# Editing a helical minibinder against an MmcQ/YjbR family protein

The starting design was a 75-residue minibinder that laid its third helix across its target, an MmcQ/YjbR family DNA-binding protein from Bacillota.

Target sequence: MERGEIFREIEKFGGAVYDHPFEEDAETAVLRHAHTRRWFGVWIRVPKRYFGEGEGGEFCLNVKCPPDLSAALRQNYAAVLPAWHMNKLHWVTLRLHGDLPDGEIAQLLRLSYDMTLPRRQPRPPFG

Starting design: QLEDLDKEFEKGVKKAREELGIDVDKITEEYKKYKAEYDKFAKEEPPVGDYEYDQKLFVILRGMSDLIDLLRKLQ

Computed backbone of the complex, before any changes:
Amino acid sequence: MERGEIFREIEKFGGAVYDHPFEEDAETAVLRHAHTRRWFGVWIRVPKRYFGEGEGGEFCLNVKCPPDLSAALRQNYAAVLPAWHMNKLHWVTLRLHGDLPDGEIAQLLRLSYDMTLPRRQPRPPFG
Amino acid sequence: QLEDLDKEFEKGVKKAREELGIDVDKITEEYKKYKAEYDKFAKEEPPVGDYEYDQKLFVILRGMSDLIDLLRKLQ
């Protein structure tokens, strides 16, 4: 699943935007709620040494995930790892070109977005 | 992931001090500062959807990784 496909997926959510909040890092993209600014994803270059695969980097997707689902996904998919640069209880890192199908990646993105909505649904600021 | 960062950092510090003769006391102090902040947040369950927590933790973990990368570049 490529960068452009990820950004097109979050457009379907109706309240999602992305930005590059780090001046020294033009590559890292934060996927956030437009209204609350809450994070629900991070598109980030992860060093391949994190996967035990030598030098270089690979763009991955961090998403928020319930701890029980995270544990099950990490057991069943090599492409699902403990989160890079995030809380490992509540986030996972997804490799985008591994054994996790694109449809599952899209569903996990939607789940992360839904989990980070306020307890009460705010009035849509964009619709 | 913290154990892996600690192991990488100690390896880099040892190599920089012993092979390159570099004074690593300041870098080590900065790493310990980030680690103390990480330990504080890792013990607490974050509020659901609190981006200030997630952003702070991201910056802490990146700071630790950047110090490790600095040590790697000196080699």

In the middle of that helix, the binder's Phe58 sat among aromatic and hydrophobic target side chains. Toward one end, its Tyr51 lay against the target's Arg37 and Arg38; toward the other, its Arg62 and Asp69 formed salt bridges.

All structures and binding changes here were predicted by computer, with nothing measured in the lab. Each step edited the best design so far, which we'll call the template.

## Step 1: F58V

We began with valine in place of the binder's Phe58, whose ring touched the target's Phe22, Trp39, Ile44, His85 and Met86. The variant, modelled in complex with the target, was seemingly a far weaker binder. It had no reliable placement, probably because valine was too short to fill the space between those residues.

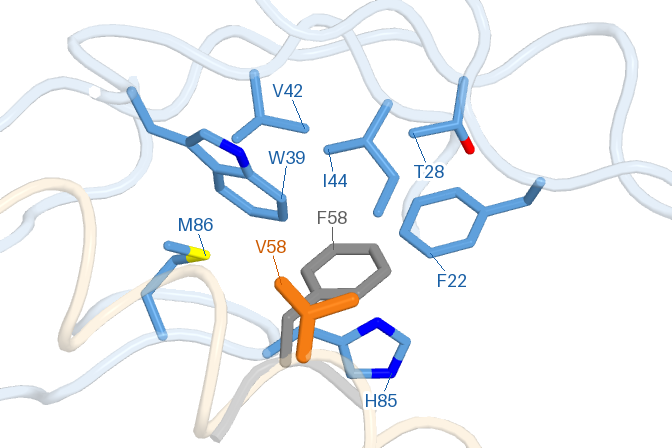
F58V overlaid on the earlier pose, with the old side chain gray, the new one orange, and target residues including Phe22, Trp39 and His85 blue. Here and below, any dashes link polar atoms that lie close in one sampled model; only those that persist from model to model count as bonds in the text.

## Step 2: Q55E/L61K

The binder's Gln55, resting on the target's Trp39, became glutamate, and its Leu61, against the target's His85 and Met86, became lysine. This pair improved predicted binding and became the template.

Glu55 stayed on Trp39. Lys61 kept His85 and hydrogen-bonded to the Met86 backbone, despite the nearby positive charge of the target's Lys88. The binder's Asp54 and Leu57 also gained contact with Met86. The hydrogen bond may have helped, but neither edit was tested alone.

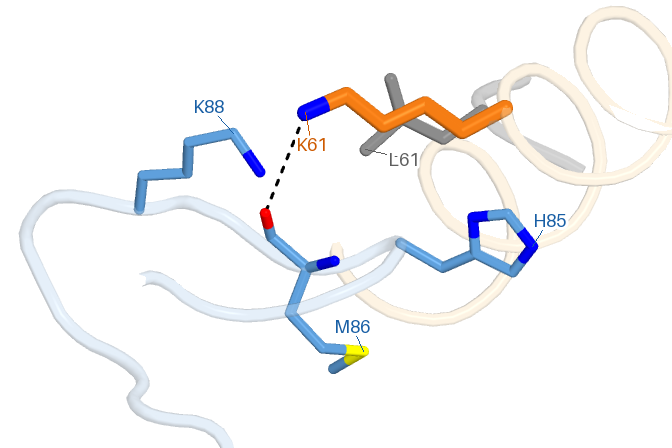
L61K beside the target's His85, Met86 and Lys88.

## Step 3: F58L

Next, leucine replaced the binder's Phe58 in the pocket around the target's Phe22 and Trp39. Judged against the template, the variant's predicted hold was far looser, and no convincing complex emerged. Leucine is hydrophobic too, so the pocket apparently needed the size or flat face of a ring.

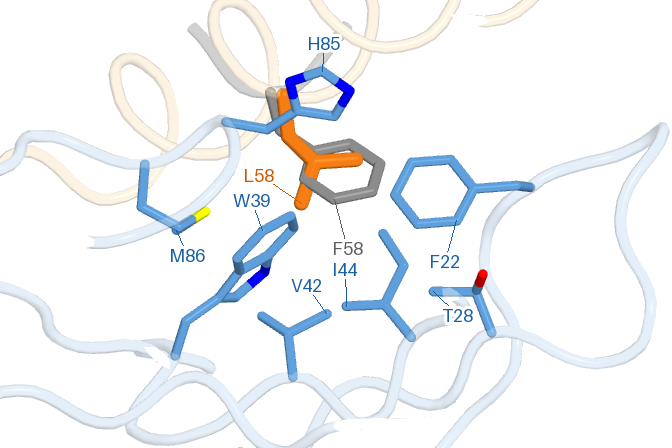
F58L among the target's Phe22, Trp39, Ile44 and His85.

## Step 4: L57F

The binder's Leu57, lying against the target's Met86 and Asn87, became phenylalanine. Predicted binding stayed about level, and the template kept leucine. The ring added the target's His85, and the binder's Glu3 reached the target's Trp84 and His85, but its Lys61 lost the backbone hydrogen bond. Gains and losses may have cancelled.

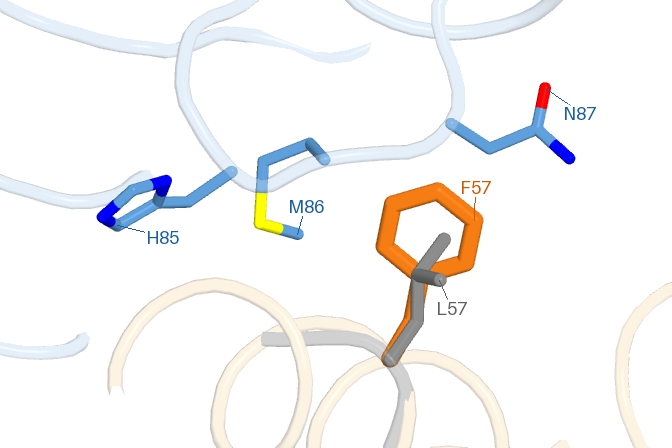
L57F beside the target's His85, Met86 and Asn87.

## Step 5: D54I

Isoleucine replaced the binder's Asp54, which touched the target's Trp39, Met86 and Trp91. Modelled with the target, this variant appeared to bind much more weakly and found no dependable position. Although those neighbours are largely hydrophobic, a branched, nonpolar side chain may have fitted poorly among them.

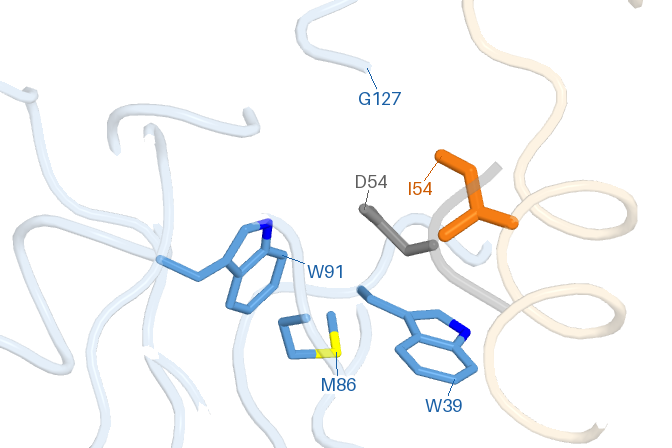
D54I with the target's Trp39, Met86 and Trp91.

## Step 6: R62N

The binder's Arg62 leaned on the target's Phe22 and His85 and formed a salt bridge with its Asp25. Consider asparagine there, which sharply worsened predicted binding. The resulting placement was too uncertain to read, but a short, neutral amide presumably could not replace arginine's reach and charge.

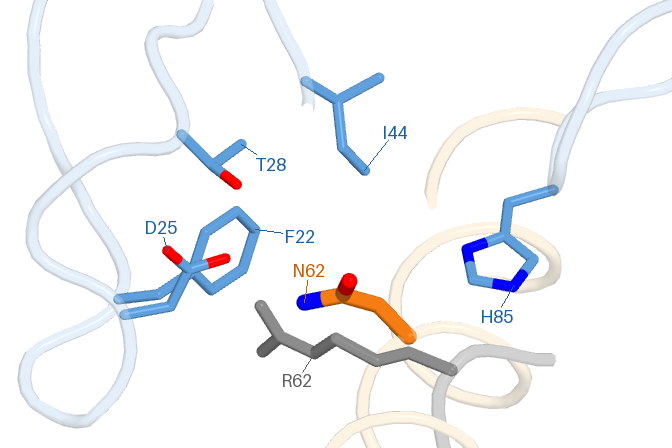
R62N near the target's Phe22, Asp25 and His85.

## Step 7: V48P/Y51I

Proline replaced the binder's Val48, a loop residue without a lasting target contact, and isoleucine replaced its Tyr51, which touched the target's Arg37, Arg38 and Trp39. Against the template, the modelled hold was firmer, and both edits were carried forward.

Pro48 stayed clear of the target, while Ile51 kept both arginines. Elsewhere, the binder's Gln1 and Glu8 gained packing against the target's Asn87 and Arg49, respectively, and its Asp54 left the target's Trp91. Proline may have stiffened the loop, or isoleucine may have fitted more neatly; this step could not separate them.

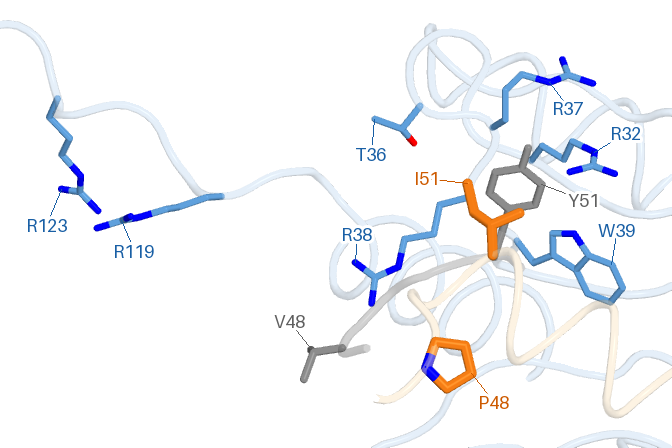
V48P/Y51I with target residues including Arg37, Arg38 and Trp39.

## Step 8: D54N

The binder's Asp54, now against the target's Trp39 and Met86, became asparagine. Predicted binding went up, and this variant became the template.

Asn54 touched the same residues, so the contacts did not explain the gain. Asparagine keeps roughly the shape and polarity of aspartate without the charge, which plausibly made it less costly to shield from water beside tryptophan and methionine.

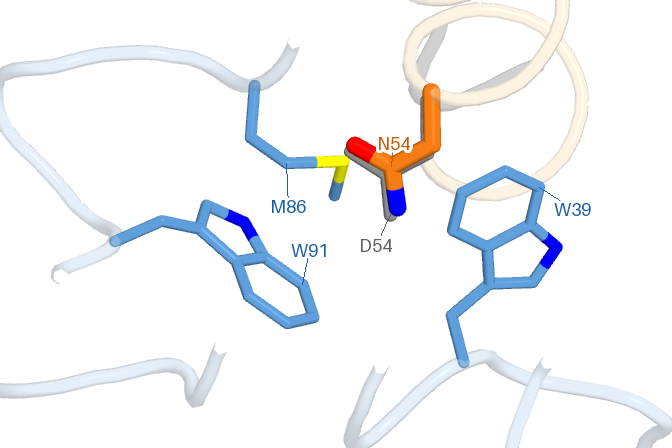
D54N beside the target's Trp39, Met86 and Trp91.

## Step 9: I51Y/S65G

The binder's Ile51, on the target's Arg37 and Arg38, returned to tyrosine. Its Ser65, which hydrogen-bonded to the target's Arg49 and touched Trp84 there, became glycine. In the model, this was seemingly a far weaker binder, with no settled position. Glycine removes the hydroxyl and tends to destabilize helices, though the tyrosine may have contributed too.

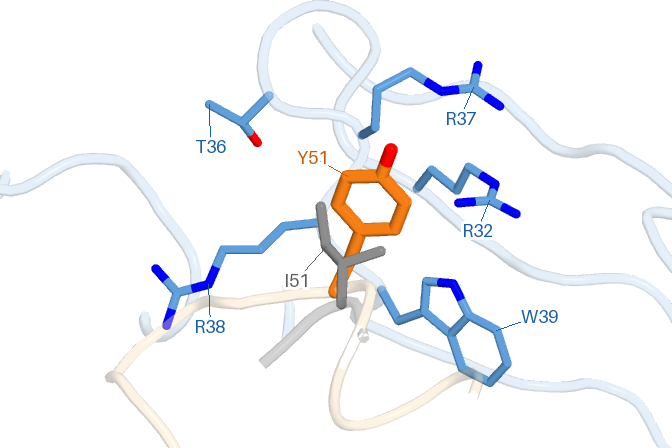
I51Y near the target's Arg37, Arg38 and Trp39.

## Step 10: N54I/K61Y

Isoleucine replaced the binder's Asn54, on the target's Trp39 and Met86, and tyrosine replaced its Lys61, which bonded to the Met86 backbone. Together they greatly worsened predicted binding.

The binder moved to a different site, with Ile54 on the target's Ala72, Leu73 and Asn76, and Tyr61 on the target's Pro66, Asp68 and Leu111. These new contacts probably reflected loss of the original fit, which isoleucine alone had already upset in step 5.

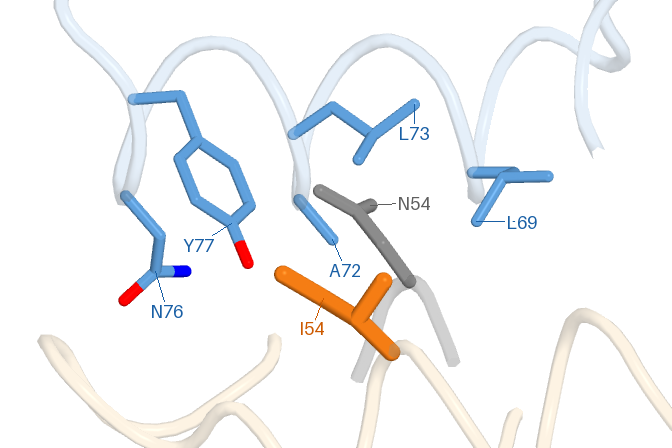
N54I, with the old binder overlaid on the new pose, near the target's Ala72, Leu73 and Asn76.

## Step 11: P46T/E52R

The binder's loop residue Pro46 became threonine, and Glu52 in its third helix became arginine; neither consistently touched the target. Judged against the template, the predicted hold was much looser.

Neither new residue engaged the target. The binder's Asp50, however, lost its packing and salt bridge with the target's Arg38, which instead hydrogen-bonded to the binder's Gly49 backbone. A more flexible loop or added positive charge might have caused that rearrangement.

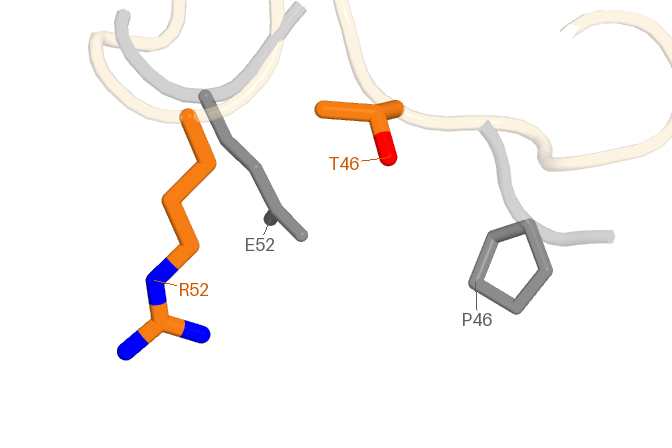
P46T/E52R, with the old binder overlaid on the new pose and no target residue near enough to draw.

## Step 12: N54W/S65L

Tryptophan replaced the binder's Asn54, against the target's Trp39 and Met86, and leucine replaced its Ser65, beside the target's Arg49 and Trp84. Computed binding fell steeply, leaving no trustworthy arrangement. Both edits put bulk where a small polar residue had sat, and either could have crowded the interface.

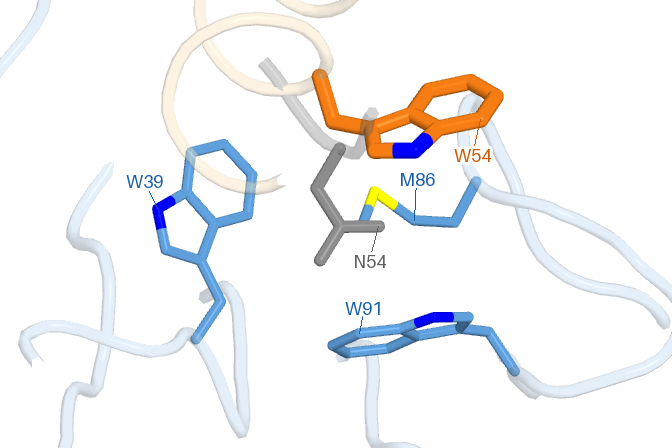
N54W with the target's Trp39, Met86 and Trp91.

## Step 13: Q1Y/E8W

The binder's Gln1, which touched the target's Asn87 and bonded to its Lys88 backbone, became tyrosine. The binder's Glu8, salt-bridged to the target's Arg49, became tryptophan. The modelled variant looked like a much weaker binder.

The binder shifted, bringing both rings onto the target's Tyr50, with Trp8 still against Arg49. The new aromatic packing apparently did not make up for the lost polar contacts.

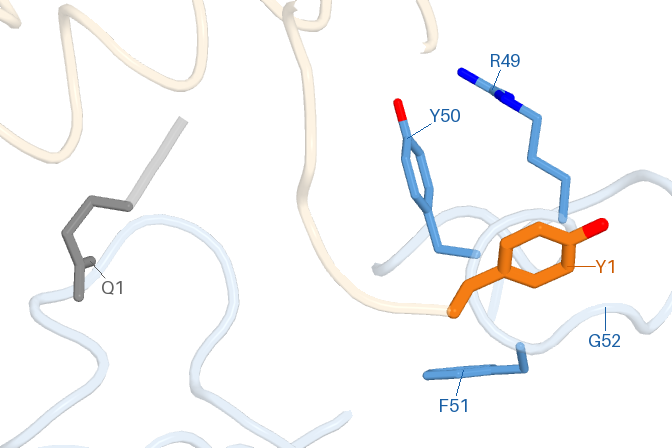
Q1Y, with the old binder overlaid on the new pose, near the target's Arg49 and Tyr50.

## Step 14: R62H

The binder's Arg62 still lay on the target's Phe22 and paired with its Asp25. Consider histidine there, which lowered predicted binding by a wide margin and left the docking unresolved. Like asparagine, histidine is shorter and usually neutral, again suggesting a need for length and positive charge.

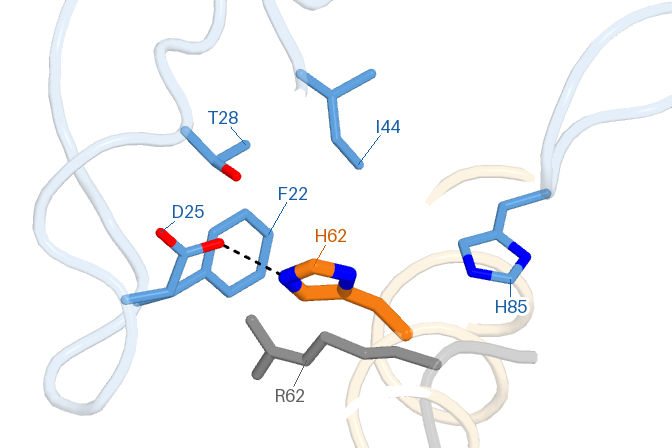
R62H near the target's Phe22, Asp25 and His85.

## Step 15: Q1A/D69F

Alanine replaced the binder's Gln1, beside the target's Asn87 and Lys88, and phenylalanine replaced its Asp69, salt-bridged to the target's Arg49. Compared with the template, the expected hold was far looser. Neither new side chain maintained a target contact, and the binder's Lys61 lost its backbone hydrogen bond. The loss of either peripheral anchor could have been responsible.

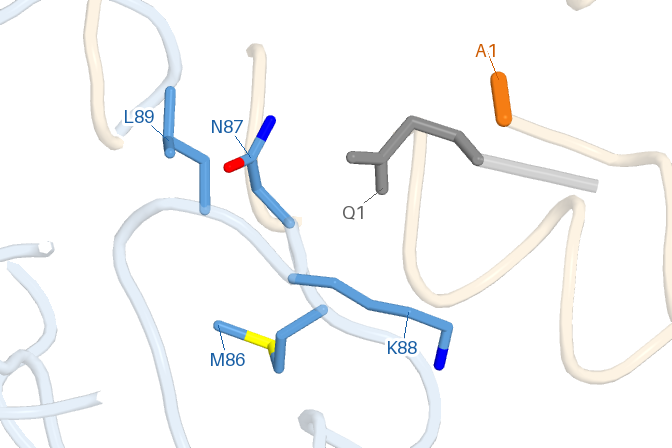
Q1A beside the target's Asn87 and Lys88.

## Step 16: K61Y/D69W

The binder's Lys61, against the target's His85 and Met86 backbone, became tyrosine, and its Asp69, paired with the target's Arg49, became tryptophan. Predicted binding dropped sharply, and no clear binding mode remained. Each edit traded a charged partner for a large ring, so either might explain the drop.

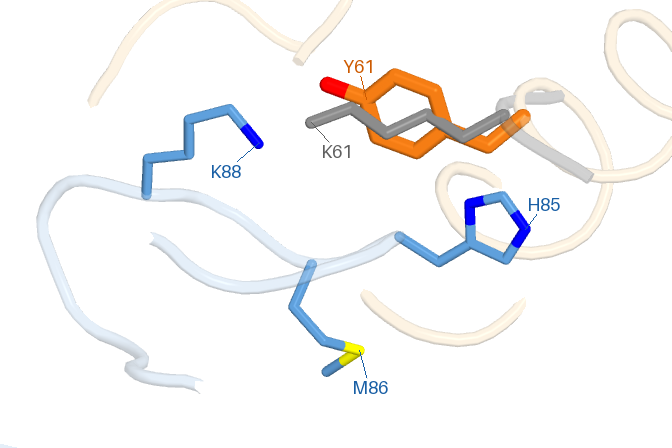
K61Y with the target's His85, Met86 and Lys88.

## Step 17: L70R

Arginine replaced the binder's Leu70, which had no regular partner on the target. Modelled in complex, the variant seemed about the same as a binder, and the template stood. Arg70 also stayed off the interface, which probably explains the tolerance. A new salt bridge between the binder's Arg62 and the target's Glu24 brought no evident benefit.

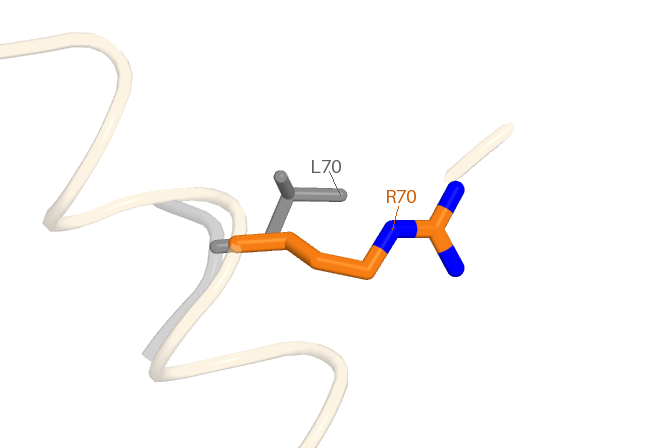
L70R, with no target residue close enough to show.

## Step 18: E55D

In this template, the binder's Glu55 rested on the target's Trp39 and formed a salt bridge with its Arg32. Consider shortening it to aspartate, which greatly worsened predicted binding and gave no reliable complex. The charge was unchanged, so reach probably mattered, although aspartate also suits helices less well.

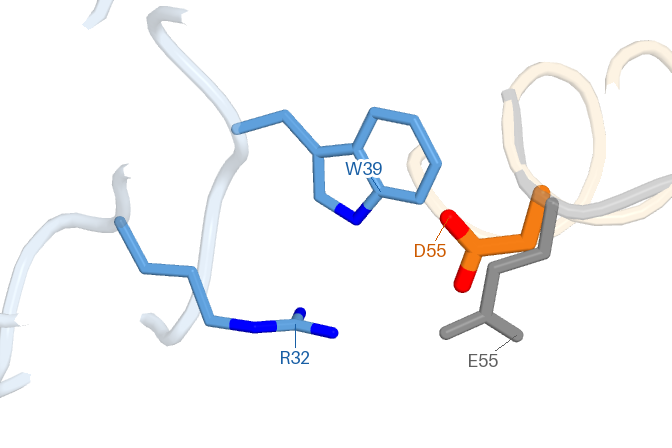
E55D overlaid on the earlier pose, beside the target's Arg32 and Trp39.

## Step 19: F58L/K61Y

Leucine replaced the binder's Phe58, in the pocket around the target's Phe22 and Trp39, and tyrosine replaced its Lys61, beside the target's His85 and Met86. Against the template, the computed hold was far looser, with no credible placement. F58L alone had done similar damage, so losing that ring may have been enough.

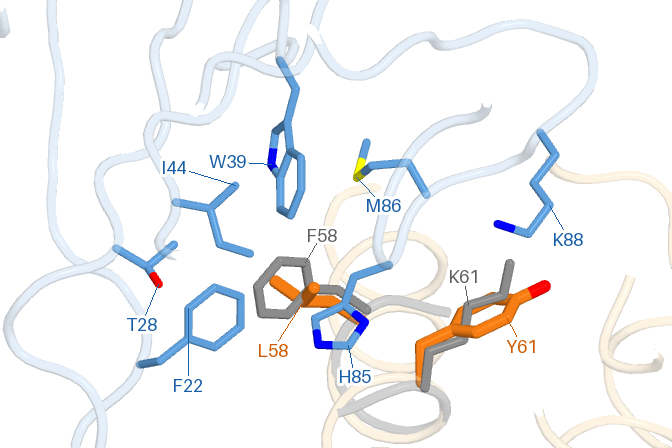
F58L/K61Y overlaid on the earlier pose, with the target's Phe22, Trp39, His85 and Met86.

## V48P/Y51I/D54N/Q55E/L61K and what the target wants

The best design was the template from step 8, which carried these edits and was predicted to bind far better than the start.

Final design: QLEDLDKEFEKGVKKAREELGIDVDKITEEYKKYKAEYDKFAKEEPPPGDIEYNEKLFVIKRGMSDLIDLLRKLQ

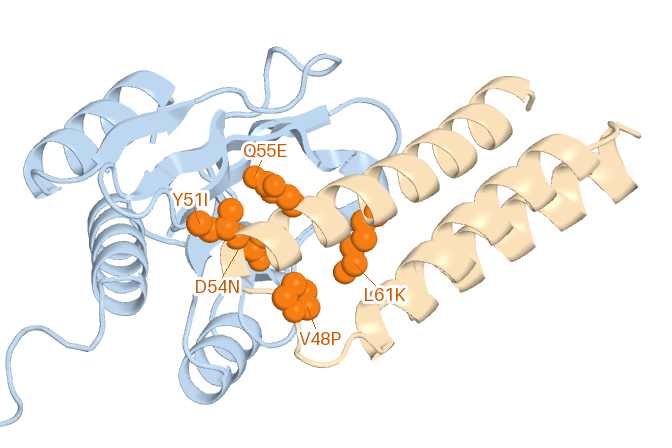
The whole final complex, with the target pale blue, the binder pale orange, and side chains that differ from the start as orange spheres.

The predictions favored an interface carried by the binder's third helix. Single edits argued for an aromatic ring at 58, in the target's Phe22 and Trp39 pocket; a long positive side chain at 62, toward the target's Asp25; glutamate's reach at 55, toward the target's Arg32; and a small, neutral amide at 54.

Paired edits gave less certain support for the binder's Pro48, Ile51, Lys61 and Ser65. They also favored keeping its Gln1 by the target's Lys88, its Asp50 by the target's Arg38, and its Glu8 and Asp69 by the target's Arg49. Binder positions 57 and 70 each tolerated the replacement tried.

The changes to avoid, by these predictions, were shrinking positions 55, 58 or 62, putting isoleucine at 54, and trading polar contacts for large hydrophobic side chains.